# A minibinder against a bacterial thioesterase

A phenylalanine on one of the target's helices sits at the centre of this site on a bacterial thioesterase, touched by both a helix and a strand of the 65-residue binder. Beside it runs a target β-strand whose backbone is available for pairing. All structures and binding effects described here come from computer prediction, with no laboratory test behind them.

Target sequence: MAHEYRLTVRGYELDSFGHVNNAVYFNYCEQARWEILRTRDLFDYFLKNRLILVVAEARIRYAREAKVFDELAVHTDMAREAPYLVFDHTIKNRDTGEVVARGTIKTLLVDHDRIPHDIPDFFLG

Starting binder: GSSSEWREFQVEFPATDLSRYSRKAYEALSRFANNFFPGGELETVIRFRFVGDRVILTFRIRRLR

Predicted complex (target, then binder):
């Protein structure tokens, strides 16, 4: 299911060259996933069942630099690729329409003992 | 074509808090990636492995054209 998370680049997200630090793009993707959990009311499910999503693999292609005050959008699609819940993120500059970065994050739903659980169908809509 | 070869490195740290291990991974990436690949188009892959009470992170980074 498609989701959009909008943000404005903050000053402390920059490297010494005045562009968004490469690792920060992973943080943008992570916050986009948090917004999905909130919007889909999934966070209560995690708390009730004592579950978390852990990242097994994170891949990002950085295509273009972003700078302070750029207006970005993270577009996210979720899919099941058993045993993973996979998030596909596209980060765009909202003013230019250009892709800044693309990420694919493979996650597992685990309990406190790190035992993987099946991804419930209602996560996907 | 670009001679985009993967550069790989590993770090490990205690898996004492599952909710925070991804933040530690991103901090490590920030330190190492900026030192090796300032600017430009990049592809970064991080794999997370749990071995006992440790998390082992494998970072693979390459420049794209």
């Amino acid at each position: 299911m498609a989701h959009e998370y909008r943000l404005t680049v903050r000053g402390y997200e920059l490297d010494s060259f005045g562009h968004v630090n490469n690792a920060v793009y992973f943080n943008y993707c992570e916050q986009a996933r948090w917004e999905i959990l909130r919007t889909r009311d999934l966070f209560d499910y995690f708390l009730k069942n004592r579950l978390i999503l852990v990242v097994a693999e994170a891949r990002i292609r950085y295509a273009r630099e972003a700078k302070v005050f750029d207006e970005l959008a993270v577009h996210t699609d979720m899919a099941r690729e058993a045993p993973y819940l996979v998030f596909d993120h596209t980060i765009k500059n909202r003013d230019t329409g250009e892709v800044v970065a693309r990420g694919t994050i493979k996650t597992l739903l685990v309990d406190h003992d790190r035992i993987p659980h099946d991804i419930p169908d209602f996560f996907l809509g | 074509g670009s001679s985009s070869e993967w550069r790989e490195f590993q770090v490990e740290f205690p898996a004492t808090d599952l909710s925070r291990y991804s933040r530690k991974a991103y901090e490590a990436l920030s330190r190492f990636a900026n030192n090796f690949f300032p600017g430009g188009e990049l592809e970064t892959v991080i794999r997370f492995r749990f071995v006992g009470d440790r998390v082992i992170l494998t970072f693979r980074i390459r420049r794209l054209r």

At the start, the binder's second strand pairs with target Ala56, Ala58, Ile60 and Tyr62, while its helix lies over target Asn21, Ala23 and the central Phe26. Every mutation is in the binder, and each mutant is made from and compared with the current lead, initially the starting design.

## The paired strand and nearby loops

The first mutant combines S19F, Y21M, G40Y and F48R. In the binder, Ser19 has no steady contact, Tyr21 touches target Val54 and the Val55 backbone, Gly40 grazes target Tyr62, and Phe48 packs against target Val55 and Ala56. When these mutations are modeled, the complex is about as stable as before, and none is kept. Phe19 reaches target Ile52, Met21 meets Val55, and Tyr40 covers Ala63 to Glu65. Arg48 still pairs with target Ala56 and hydrogen-bonds to the Val55 backbone. Gains and losses may cancel.

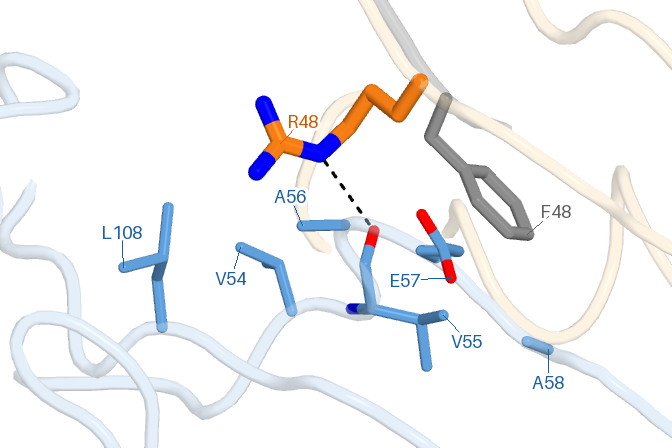
F48R beside target Val54 to Ala58, with the old side chain in gray, the new one in orange and target residues in blue. Here and below, any dashes link polar atoms that lie close in one sampled model; the description keeps to bonds found in a majority of the models.

T44E changes a strand threonine that packs on target Phe26 and pairs with Ile60. The substitution is predicted to reduce affinity and is dropped. Glu44 keeps the pairing and hydrogen-bonds to target Tyr62, but leaves Phe26. A charged group probably suits this aromatic surface poorly.

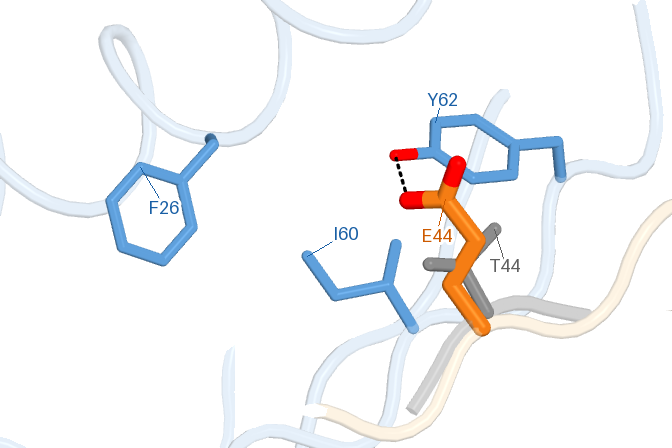
T44E with target Phe26, Ile60 and Tyr62.

S19A and F48L alter the free loop serine and the phenylalanine on target Val55 and Ala56. Swapping them in is expected to make a stronger binder, which becomes the current lead. Ala19 makes no steady contact, while Leu48 shifts onto target Val54 and retains its backbone pairing. Binder Leu18 also reaches Val54, and binder Ser22 hydrogen-bonds to target Glu30. The partners may settle together better, though neither mutation can be credited separately.

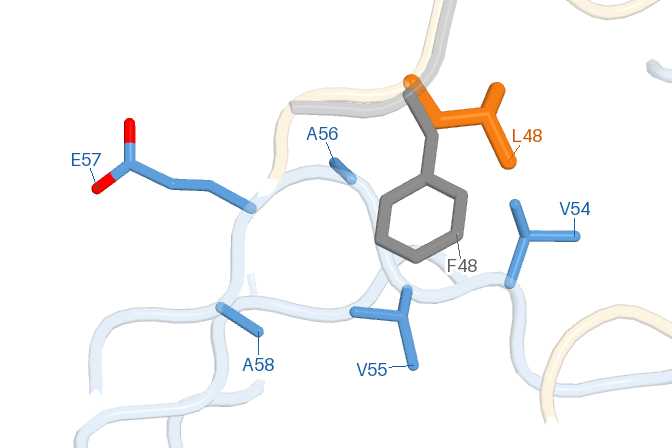
F48L with target Val54 to Ala58.

L42A shortens a leucine that both packs against target Tyr62 and pairs with its backbone. The computed verdict is improved binding, so Ala42 is carried forward. Only the backbone pairing remains, but binder Thr44 now hydrogen-bonds to target Tyr62, Gly39 to target Glu65, and binder Asn35 touches target Phe17. Removing bulk may let the neighbouring residues approach more closely.

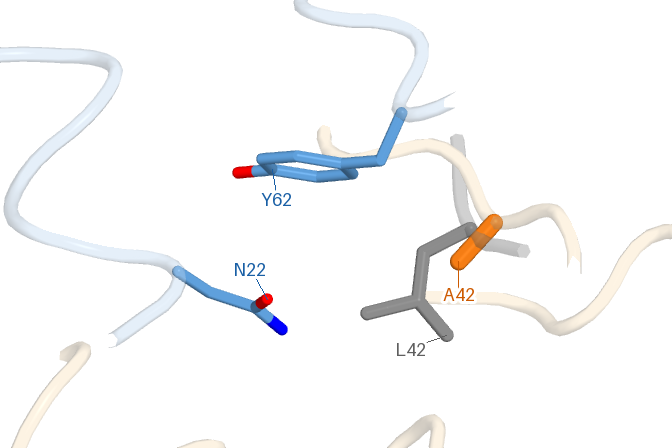
L42A with target Asn22 and Tyr62.

## The helix end and the strand

N35D, F37N, P38S and E41R arrive together. Binder Asn35 touches target Ser16 and Phe17, Phe37 packs on target Asn22 and Tyr62, Pro38 brushes target Glu65, and Glu41 contacts target Ala63 and forms a salt bridge with Arg61. The model estimates that the set boosts binding, and it joins the current lead. Asp35 has no steady partner, Asn37 moves to target Asn21, Ser38 touches only lightly, and Arg41 keeps Ala63 without the salt bridge. New backbone hydrogen bonds, from binder Phe36 to target Asn22 and binder Gly40 to target Glu65, suggest that the helix end reseats favorably.

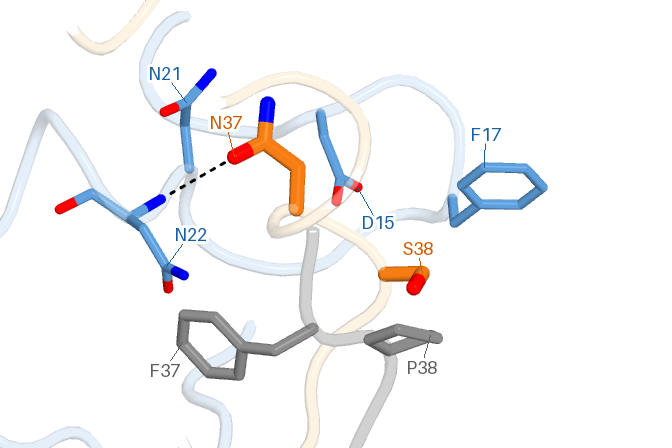
F37N and P38S with target Asp15, Phe17, Asn21 and Asn22, the old binder laid onto the new pose.

The next mutant carries L18F, A19L, R47H and L48Y. Binder Leu18 rests on target Ile52 and Val54, Ala19 is free, Arg47 forms a salt bridge with target Glu57, and Leu48 lies on target Val54 and Ala56. In the model the complex is destabilized, and the set is discarded. Phe18 retains only Val54, Leu19 skims Ile52, and Tyr48 moves from Val54 to Val55. His47 offers Glu57 a hydrogen bond in place of the salt bridge. Weaker charge pairing or added bulk could be responsible.

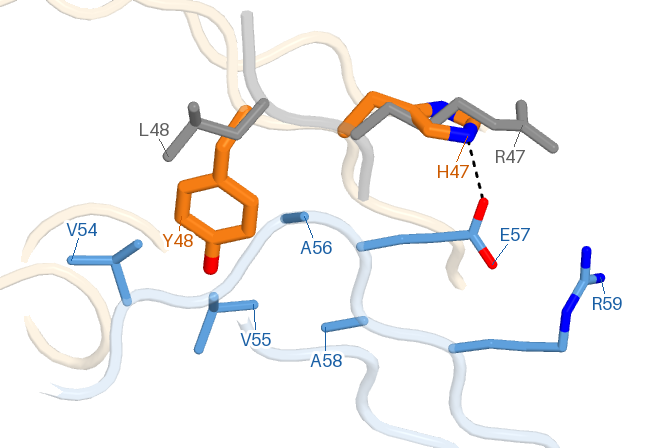
L48Y and R47H with target Val54 to Arg59.

I46T replaces an isoleucine that packs on target Phe26 and pairs with Ala58. The substitution lowers predicted affinity, so Ile46 stays. Threonine keeps both contacts, although binder Gly40 loses its bond to target Glu65. A smaller, partly polar side chain probably covers the phenylalanine ring less well.

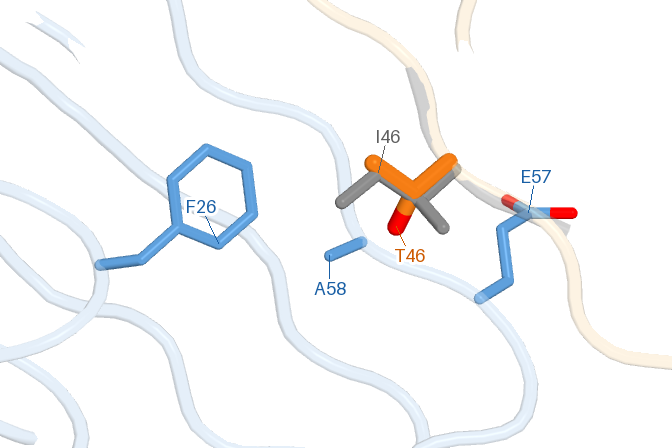
I46T with target Phe26, Glu57 and Ala58.

N37L changes the helix asparagine lying against target Asn21. Swapping in leucine gives a binder predicted to be stronger, and it becomes the current lead. Leu37 packs on target Asn22 and Tyr62, as the original phenylalanine did. Binder Asn34 gains hydrogen bonds to target Asp15 and the Asn22 backbone, while binder Leu18 leaves target Ile52 and Val54. Nonpolar contact with the tyrosine may position the helix for those bonds.

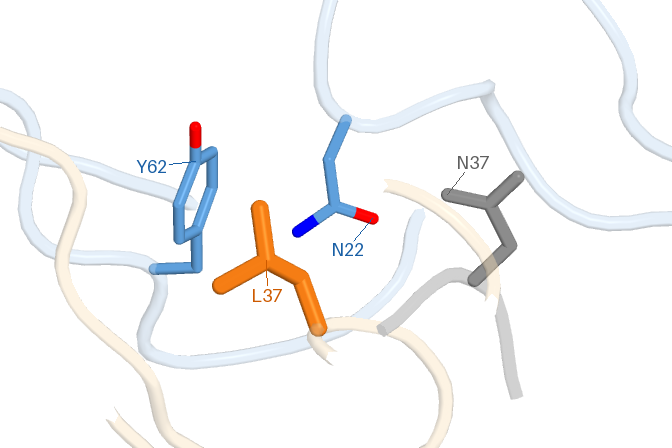
N37L with target Asn22 and Tyr62, the old binder laid onto the new pose.

G39N adds a side chain to a loop glycine whose backbone hydrogen-bonds to target Glu65. The modeled verdict is reduced binding, and glycine is retained. Asn39 only grazes Glu65, and binder Asn34 loses its hold on target Asp15, Asn21 and Asn22. Glycine allows backbone angles that other residues adopt less readily, which this turn may need.

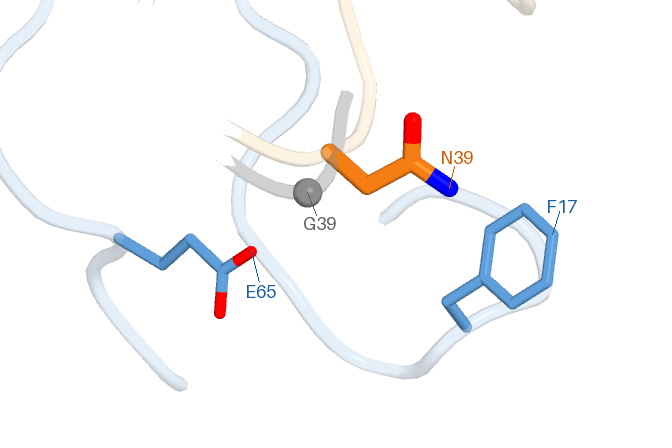
G39N with target Phe17 and Glu65.

## The helix face and charged contacts

L29F enlarges a helix leucine packed on target Ala23 and Phe26. The model estimates diminished binding, so the mutation is set aside. Phe29 keeps both partners and adds target Asn22, but binder Leu37 loses target Tyr62. The ring may crowd the space between the helices.

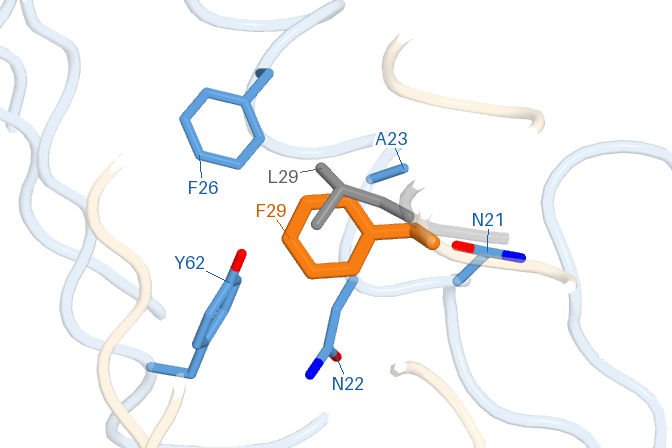
L29F with target Asn21, Asn22, Ala23, Phe26 and Tyr62.

E43R reverses the charge of a strand glutamate that lies against target Arg59 and Arg61, forming a salt bridge with Arg59. When it is modeled, the complex is strongly destabilized, and Glu43 stays. Arg43 makes only glancing contact with target Ile60 to Tyr62, and binder Leu37 slips off Tyr62. The likely cause is that attraction to the target's arginines has become repulsion.

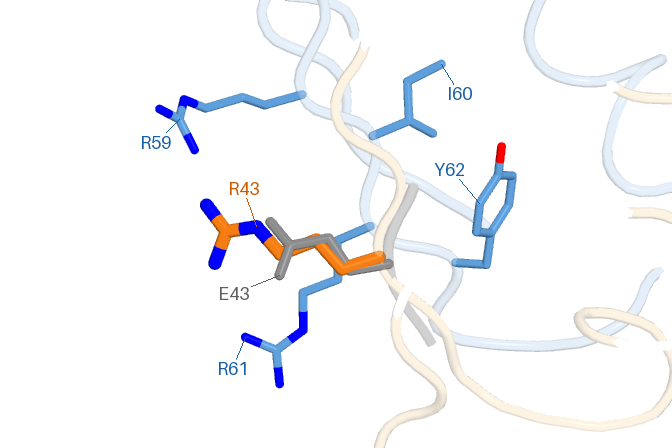
E43R with target Arg59 to Tyr62.

N34L and L64E are made together. Binder Asn34 hydrogen-bonds to target Asp15 and the Asn22 backbone and packs on Asn21, while binder Leu64 brushes target Arg61. The pair sharply reduces predicted affinity and is not kept. Glu64 gains a salt bridge with Arg61, but Leu34 hardly touches the target. A leucine side chain cannot hydrogen-bond, making N34L the likelier cause, although it is not tested alone.

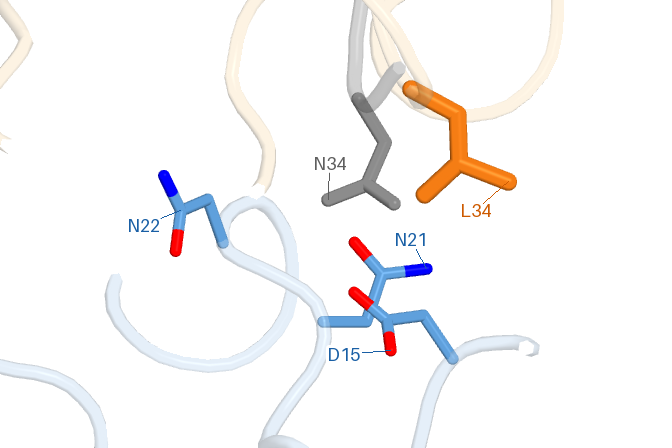
N34L with target Asp15, Asn21 and Asn22.

## The hydrophobic surfaces

L48Q puts a polar residue where leucine packs on target Val54 and Ala56. The swap is expected to leave an about equally good binder, and the current lead stands. Gln48 loses that packing but still pairs with Ala56, and binder Val45 regains target Glu57. The backbone seems to matter more here than the side chain.

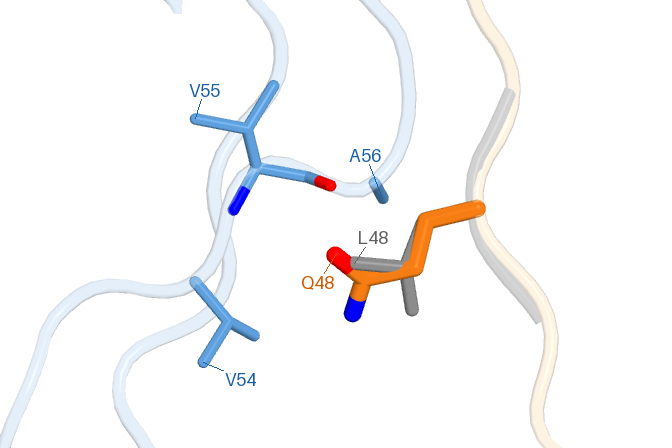
L48Q with target Val54, Val55 and Ala56.

S30L and G52W enlarge two small residues: binder Ser30 lightly touches target Asn21 and Ala23, and binder Gly52 grazes target Arg114. The computed verdict is greatly reduced binding, and both are dropped. Neither larger side chain gains firm contact. Binder Leu29 loses target Phe26, and binder Asn34 loses target Asp15 and Asn21. Leu30 may displace the helix, or Trp52 may strain its loop.

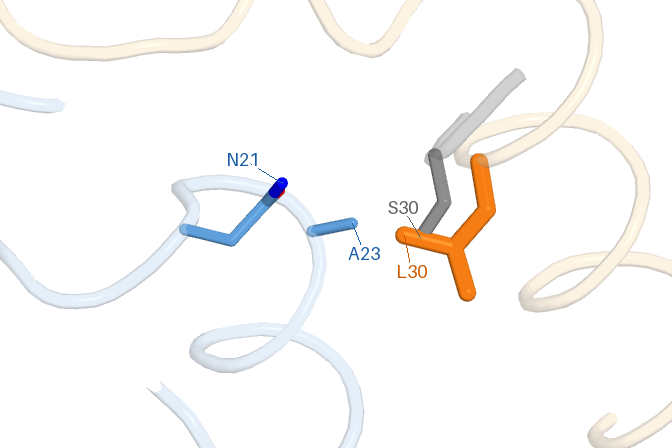
S30L with target Asn21 and Ala23.

L29I and T44V change two residues on target Phe26. Binder Leu29 also touches target Ala23, while Thr44 pairs with target Ile60 and hydrogen-bonds to Tyr62. The model estimates that the pair boosts binding, making this the current lead. Ile29 keeps its partners, and Val44 packs on Phe26 and Tyr62 without the hydroxyl's bond. Binder Asn34 and Ser38 gain hydrogen bonds to target Asn22. Compact nonpolar side chains probably fit these rings well, though the two effects cannot be separated.

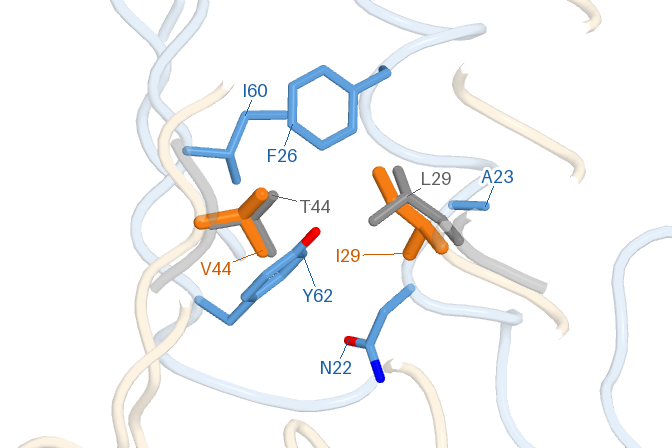
T44V and L29I with target Asn22, Ala23, Phe26, Ile60 and Tyr62.

A19L and L48F enlarge the uncontacted loop alanine and the leucine on target Val54 and Ala56. With both modeled, the complex is destabilized, so neither is adopted. Leu19 packs on target Ile52, and Phe48 keeps the leucine's contacts. Nothing in these contacts explains the decline.

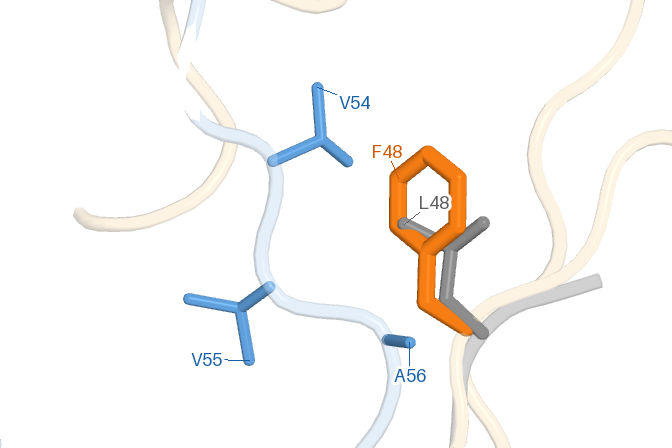
L48F with target Val54, Val55 and Ala56.

## What the target wants

The best design overall is the L29I and T44V mutant, which also carries S19A, N35D, F37L, P38S, E41R, L42A and F48L relative to the start. It is predicted to bind far better than the starting design, with a confidently modeled interface.

Final binder: GSSSEWREFQVEFPATDLARYSRKAYEAISRFANDFLSGGRAEVVIRLRFVGDRVILTFRIRRLR

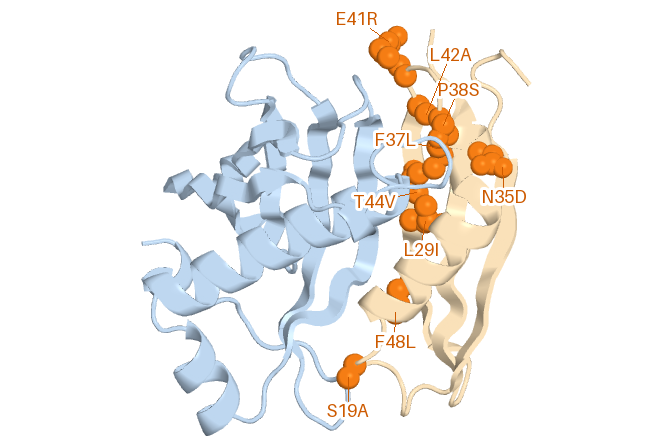
The final complex, with the target in pale blue, the binder in pale orange and side chains that differ from the start as orange spheres.

The predictions favor a binder strand paired through positions 42, 44, 46 and 48 with target Tyr62, Ile60, Ala58 and Ala56. Around target Phe26 and Tyr62, they favor aliphatic side chains: binder Ile29, Leu37, Val44 and Ile46, with a small alanine at 42. Position 48 is more forgiving, accepting leucine or glutamine.

On the polar side, the predictions favor binder Glu43 facing target Arg59 and Arg61, and Gly39 in the turn by target Glu65. With less direct support, they favor binder Asn34 against target Asp15 and Asn22, and Arg47 opposite target Glu57.

The changes to avoid, by the same predictions, are a positive charge at binder position 43, a carboxylate at 44, a smaller polar residue at 46 and an aromatic ring at 29. Added bulk at 30 and 52 is also suspect, though tested only jointly, and no mutant reaching for target Ile52 from position 19 improves predicted binding.